# Changing an antibody Fv against a mannitol-specific enzyme IIA

The target was the mannitol-specific phosphotransferase enzyme IIA component of Mycoplasma pneumoniae.

Target sequence: MKLLKNNIYINVYLKNKQEIFEFVFKKFKEDGAVLDSFLPAIVERDKAASVAIGNYLFLPHPVYDEIANIQKEKMVFIGLKDVINIDGQPIKFICGLALKGEHQMDALQSLAIAFSDPEEVEKLVKDKDLTQDKVLEFLAKHN

Starting Fv, numbered sequentially along each chain: VH: QVQLVQSGAEVKKPGASVKVSCKAFGYTSNFAPMHWVRQAPGQGLEWVGWIFPGLGEINYAQKFQGRVTMTRDTSISTAYMELSRLRSDDTAVYYCARQSLRSRGLYIWGQGTMVTVSS VL: DIQMTQSPSSVSASVGDRVTIACRASESIGNRLNWYQQRPGKAPQLLIYAASKLQSGVPSRFSGSGSGTDFTLTINSLQPEDFATYYCQQGSWDSTTFGGGTKLEIK

Every structure and effect on binding here is a computational prediction, presumably reasonable but never measured.

## Heavy-chain W50I + L101Y

With W50I + L101Y in place, the binder was predicted to underperform the starting sequence. Neither version had a reliable pose, so contacts could not explain the decline.

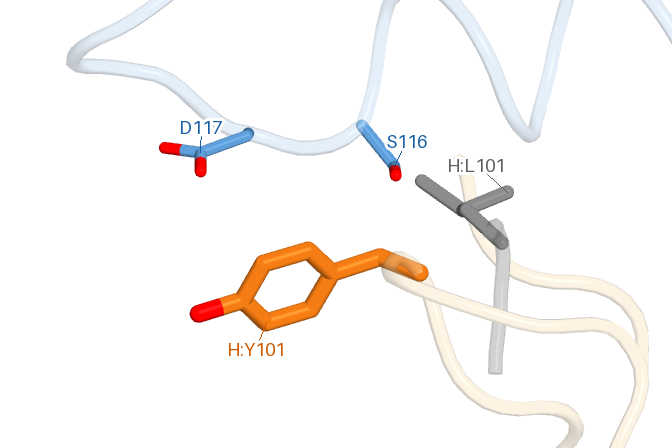
Heavy-chain L101Y near target Ser116 and Asp117, old binder superposed on the new pose, with the old side chain gray, the new orange and target residues blue. Only one of the repeated predictions is pictured each time, with dashes for its possible hydrogen bonds; the text goes by what most predictions agree on, which may be fewer bonds.

## Heavy-chain R102K + light-chain W93Y

When R102K + W93Y went in, predicted affinity rose, and this became the parent sequence. A credible pose emerged, with light-chain Tyr93 against target Asp106 and heavy-chain Lys102 making no consistent contact. That suggested a role for the tyrosine, though neither change was tested alone.

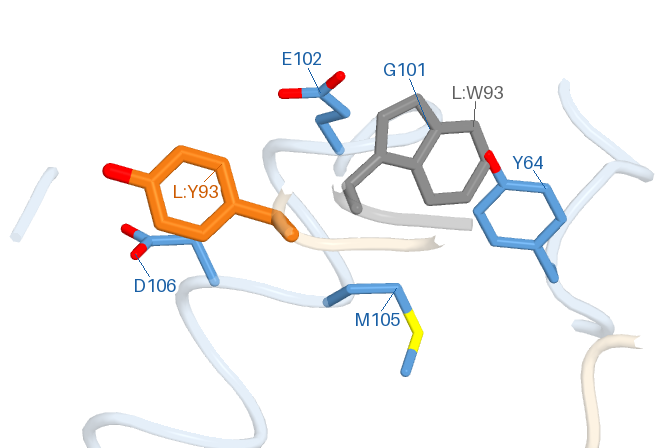
Light-chain W93Y beside target Tyr64, Glu102, Met105 and Asp106.

## Light-chain Y93N

Variant Y93N was modelled as equivalent to the parent sequence, which was retained. Asn93 replaced ring packing on target Asp106 with a hydrogen bond and leaned on Gln109, while heavy-chain Phe52 left target Ile53 and Gln109. Gains and losses apparently cancelled.

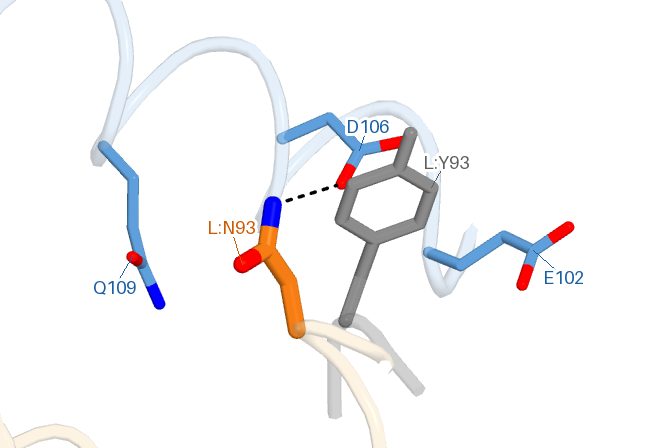
Light-chain Y93N with target Glu102, Asp106 and Gln109.

## Light-chain D94K

Swapping in D94K left predicted binding about the same, so Asp94 stayed. The aspartate had hydrogen-bonded to target Tyr64 but sat near the like-charged Glu102. Lysine instead formed a salt bridge with target Asp65, a benefit perhaps offset by heavy-chain Phe52 losing target Leu108, Gln109 and Ala112.

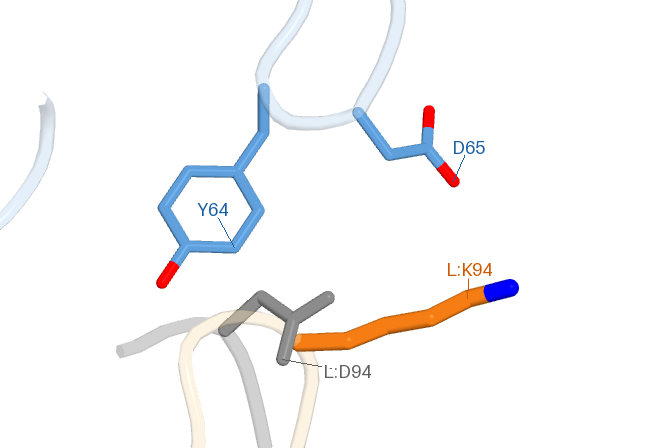
Light-chain D94K with target Tyr64 and Asp65, old binder superposed on the new pose.

## Heavy-chain F31V + light-chain Y93N

Carrying F31V + Y93N, the binder was predicted to fall far below the parent sequence. Heavy-chain Phe31 had covered a largely nonpolar target patch including Ile53, Ala112 and Phe115; the variant had no dependable pose. Since Y93N alone was neutral, this parent probably needed the Phe31 ring, at least once light-chain Tyr93 was gone.

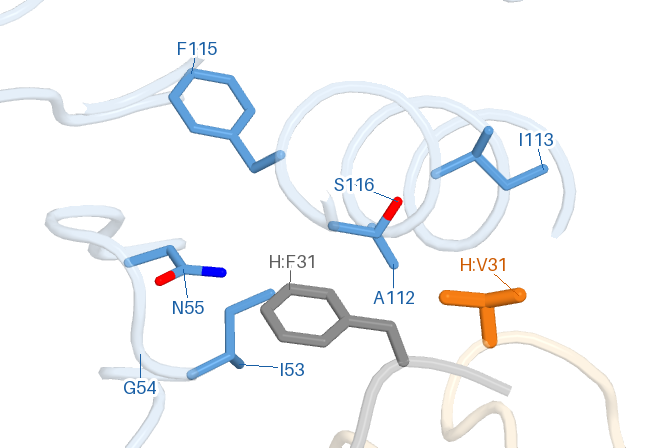
Heavy-chain F31V near target Ile53, Ala112, Phe115 and Ser116.

## Heavy-chain W50F + L55V

Putting W50F + L55V into the binder lowered computed affinity and left the pose uncertain. Trp50 had rested on target Met105, and Leu55 had nestled among target Val51, Ile53, Leu59, His61 and Leu108. Smaller side chains plausibly filled these mostly hydrophobic sites less well, though either change could have been responsible.

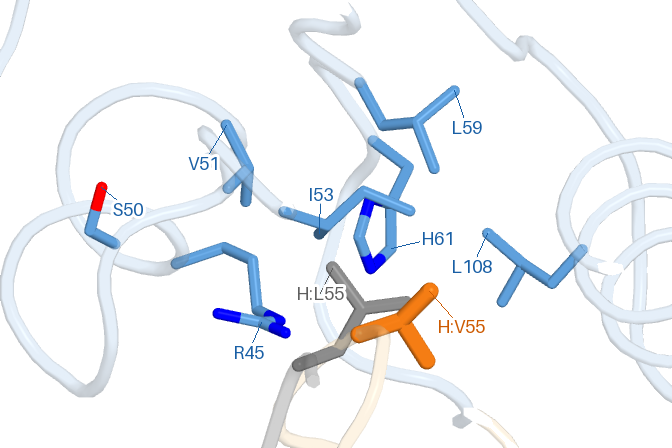
Heavy-chain L55V among target Val51, Ile53, Leu59, His61 and Leu108.

## Heavy-chain P33L + light-chain T96S

Variant P33L + T96S behaved as a greatly improved binder in the prediction and became the parent sequence. Direct contacts explained little: heavy-chain Pro33 had grazed target Gln109, leucine only brushed that residue and Met105, and light-chain position 96 made no lasting contact either way.

The loops may have resettled. Heavy-chain Trp50 and Glu57 gained contacts with target Tyr64, while heavy-chain Phe52 traded target Ile53 and Ala112 for Met105.

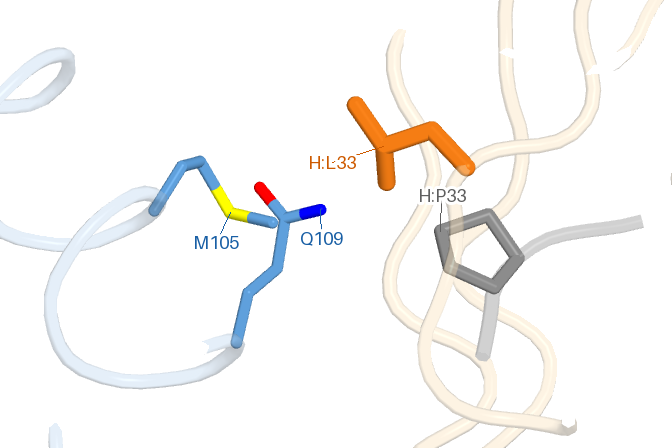
Heavy-chain P33L beside target Met105 and Gln109.

## Light-chain S92L + D94G

Swapping in S92L + D94G gave a weaker predicted binder. Ser92 had hydrogen-bonded to target Glu102, where leucine merely packed. Glycine gave up the hydrogen bonds from Asp94 to target Tyr64. Losing these polar links probably outweighed any relief of charge repulsion.

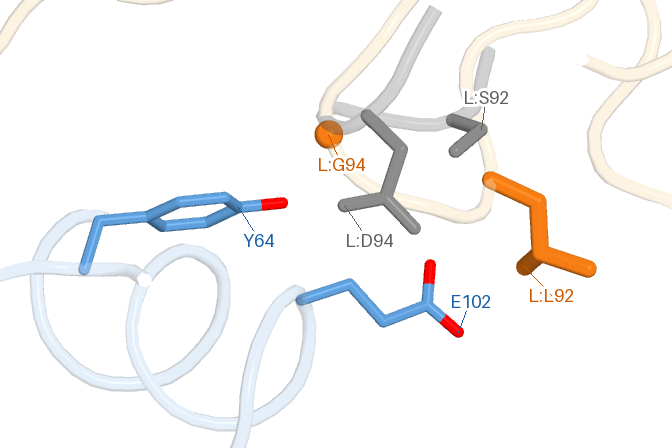
Light-chain S92L + D94G with target Tyr64 and Glu102, old binder superposed on the new pose.

## Heavy-chain F52L + light-chain D94F

With F52L + D94F, the modelled binder trailed the parent sequence. Heavy-chain Phe52 had pressed on target Met105, Leu108 and Gln109, which leucine scarcely reached. Light-chain Phe94 spread over target Tyr64, Gly101, Glu102 and Met105 but lacked the aspartate's hydrogen bonds. Either loss could have mattered.

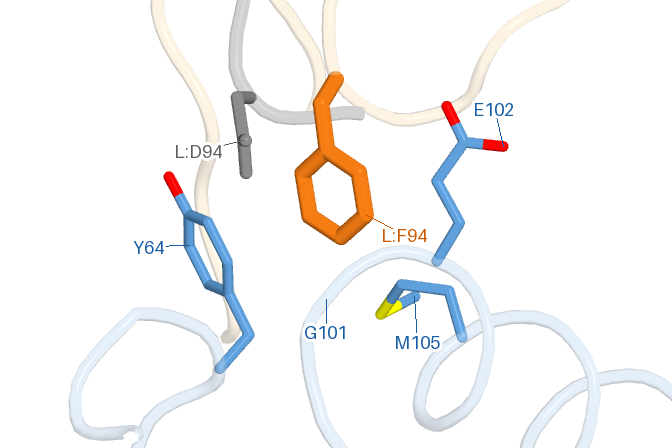
Light-chain D94F against target Tyr64, Gly101, Glu102 and Met105.

## Heavy-chain F31V

When F31V went in alone, predicted affinity held, and the change was not kept. Valine preserved packing on target Ala112 and Ile113, lost Ser116, and hydrogen-bonded through its backbone to Gln109. Phe31 covered less of the target in this parent than earlier, perhaps making its ring dispensable.

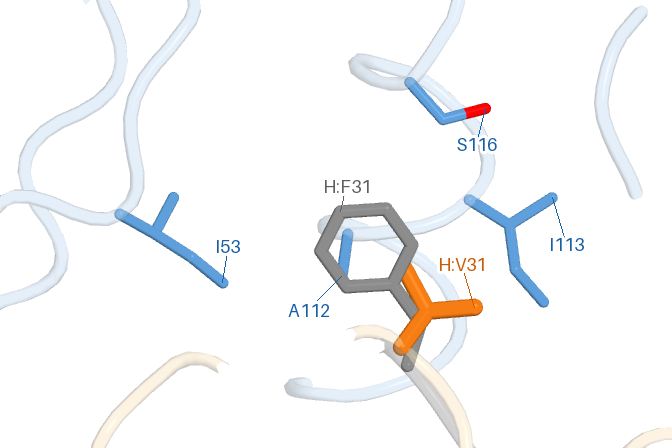
Heavy-chain F31V with target Ile53, Ala112, Ile113 and Ser116.

## Heavy-chain F31A + F52H

Variant F31A + F52H was computed to be a compromised binder. Both phenylalanines had lain against target helical residues, whereas Ala31 only skimmed target Gln109 and Ala112, and His52 hardly met target Met105. Together they likely surrendered too much hydrophobic surface.

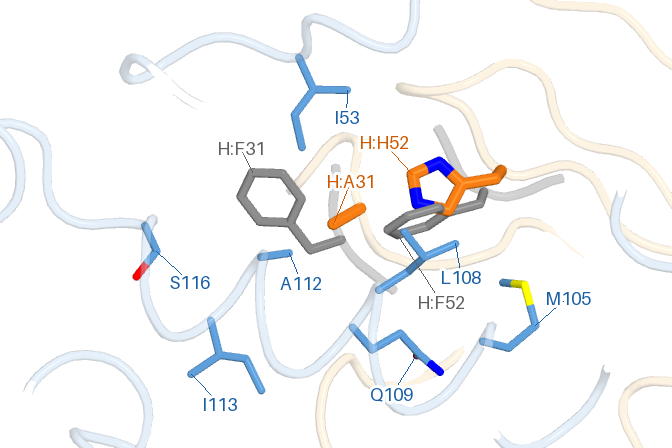
Heavy-chain F31A + F52H near target Met105, Leu108, Gln109, Ala112 and Ile113.

## Heavy-chain R104K

Swapping in R104K made a slightly stronger predicted binder, the new parent sequence. Arginine had formed salt bridges with target Glu102 and Asp106; lysine kept only the latter. The small gain may have arisen elsewhere, as light-chain Asp94 no longer crowded target Glu102 and heavy-chain Leu101 now touched target Asp106.

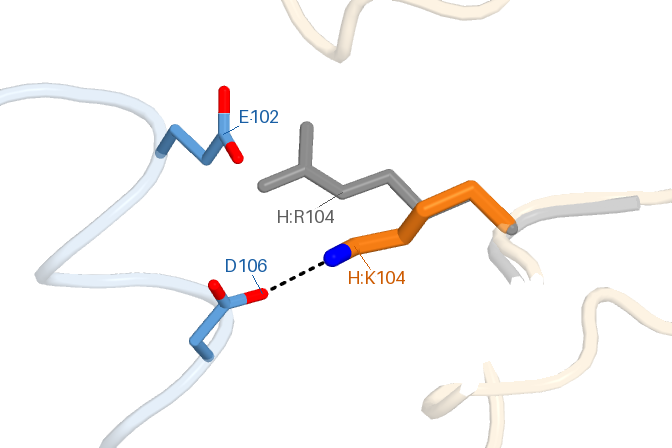
Heavy-chain R104K with target Glu102 and Asp106.

## Light-chain R32K + G91T

With R32K + G91T in place, the binder was predicted to match the parent sequence, which stood. Lys32 made a salt bridge to target Glu102, which arginine had only grazed, while position 91 still had no stable contact. Heavy-chain Trp50 and Glu57 lost contacts with target Tyr64 and His61 respectively, possibly cancelling the benefit.

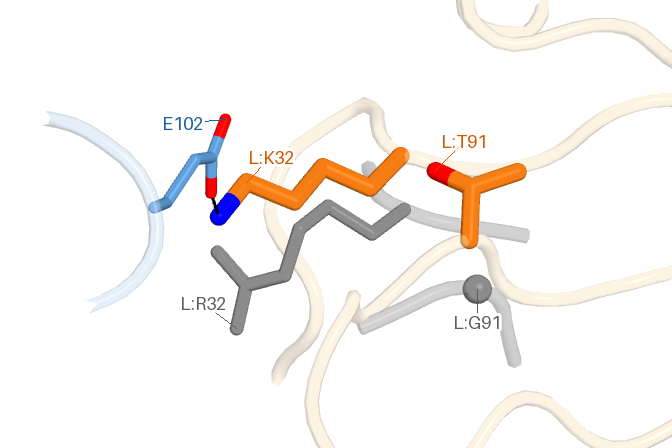
Light-chain R32K + G91T with target Glu102.

## Heavy-chain L101V + light-chain Y93S

On introducing L101V + Y93S, expected affinity fell. Light-chain Tyr93 had packed against target Tyr64, Glu102 and Met105 and hydrogen-bonded to Asp106 and Gln109; serine offered just a backbone hydrogen bond to Tyr64. Heavy-chain position 101 exchanged target Asp106 for Ile113. The serine looked the costlier change, but was not isolated.

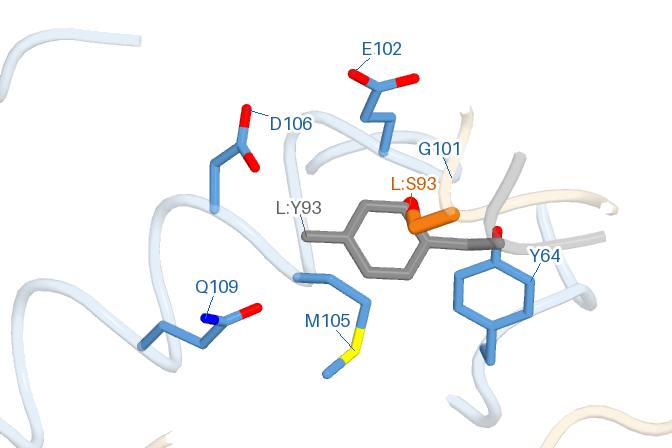
Light-chain Y93S with target Tyr64, Glu102, Met105, Asp106 and Gln109.

## Heavy-chain E57D + L101V

Variant E57D + L101V emerged as a much better predicted binder and became the parent sequence. The shorter Asp57 kept the salt bridge to target Arg45 and the hydrogen bond to His61, while releasing Tyr64 and Met105. Val101 only brushed target Gln109 and Ile113, where leucine had rested on Asp106 and Gln109.

A less flexible acid might hold its partners at a lower entropic cost, but the contacts neither explained so large a gain nor assigned it to one change.

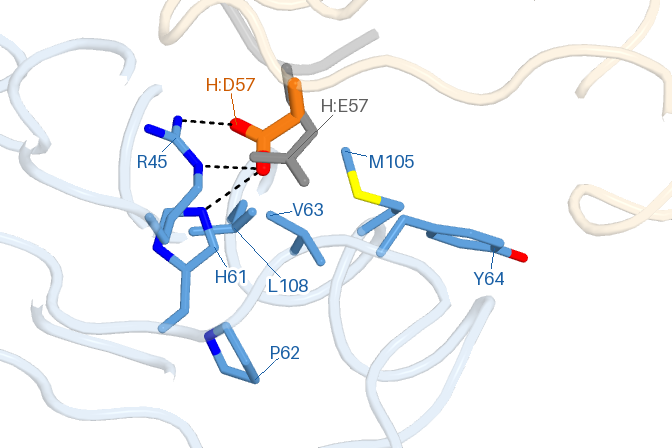
Heavy-chain E57D with target Arg45, His61, Tyr64 and Met105.

## Heavy-chain F31V + light-chain Y93N

Swapping F31V + Y93N into this parent sequence left modelled binding much the same, and neither was adopted. Heavy-chain Val31 retained target Gln109, Ala112 and Ile113, while light-chain Asn93 replaced the tyrosine's broad contacts with hydrogen bonds and packing at target Glu102. This pair had earlier cost the pose, so the intervening changes apparently made the interface more tolerant.

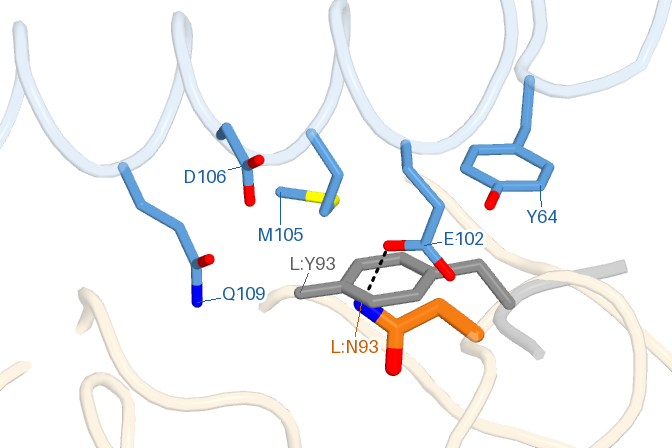
Light-chain Y93N near target Tyr64, Glu102, Met105 and Asp106.

## Light-chain Y93R

With Y93R in place, the binder was predicted to equal the parent sequence, and Tyr93 stayed. Arginine kept packing on target Glu102 but lost Met105 and Asp106. A new hydrogen bond from its backbone to target Tyr64 may have compensated.

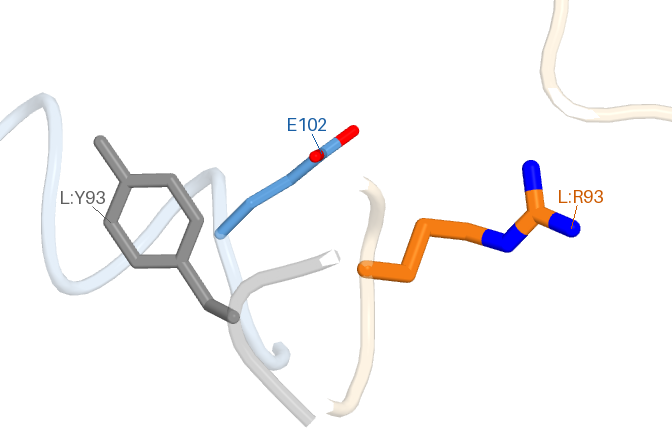
Light-chain Y93R beside target Glu102, old binder superposed on the new pose.

## The resulting design and the target's preferences

The best design carried heavy-chain P33L + E57D + L101V + R102K + R104K and light-chain W93Y + T96S. It had a confidently modelled interface and far better predicted binding than the start.

Its sequence: VH: QVQLVQSGAEVKKPGASVKVSCKAFGYTSNFALMHWVRQAPGQGLEWVGWIFPGLGDINYAQKFQGRVTMTRDTSISTAYMELSRLRSDDTAVYYCARQSVKSKGLYIWGQGTMVTVSS VL: DIQMTQSPSSVSASVGDRVTIACRASESIGNRLNWYQQRPGKAPQLLIYAASKLQSGVPSRFSGSGSGTDFTLTINSLQPEDFATYYCQQGSYDSSTFGGGTKLEIK

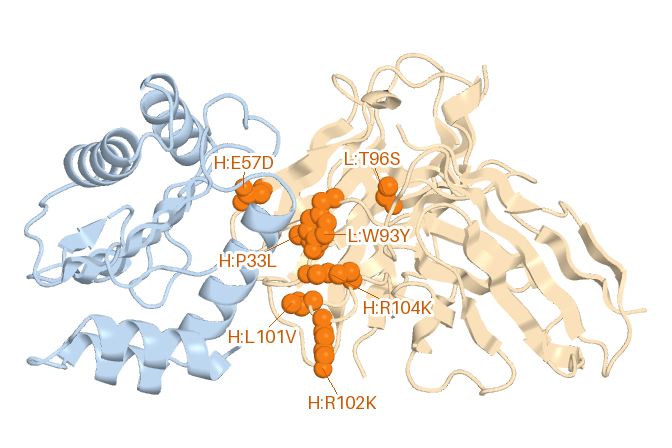
The whole complex, target pale blue and binder pale orange, with side chains that differ from the start as orange spheres.

The predictions favored bulky hydrophobic side chains in the second heavy-chain CDR: Trp50 on target Tyr64 and Met105, Phe52 on target Ile53, Met105, Leu108 and Gln109, and Leu55 on target Val51, Ile53 and Leu59. Around these they favored polar partners: heavy-chain Asp57 for target Arg45 and His61, heavy-chain Lys104 and light-chain Arg32 for target Asp106 and Glu102 respectively, and light-chain Asp94 for target Tyr64.

Once the interface was established, heavy-chain position 31 accepted phenylalanine or valine, and light-chain position 93 tyrosine, asparagine or arginine. The predictions argued against shrinking the heavy-chain residues at 50, 52 and 55, and against serine at light-chain 93 or glycine or phenylalanine at 94, although each of these warnings came from paired changes.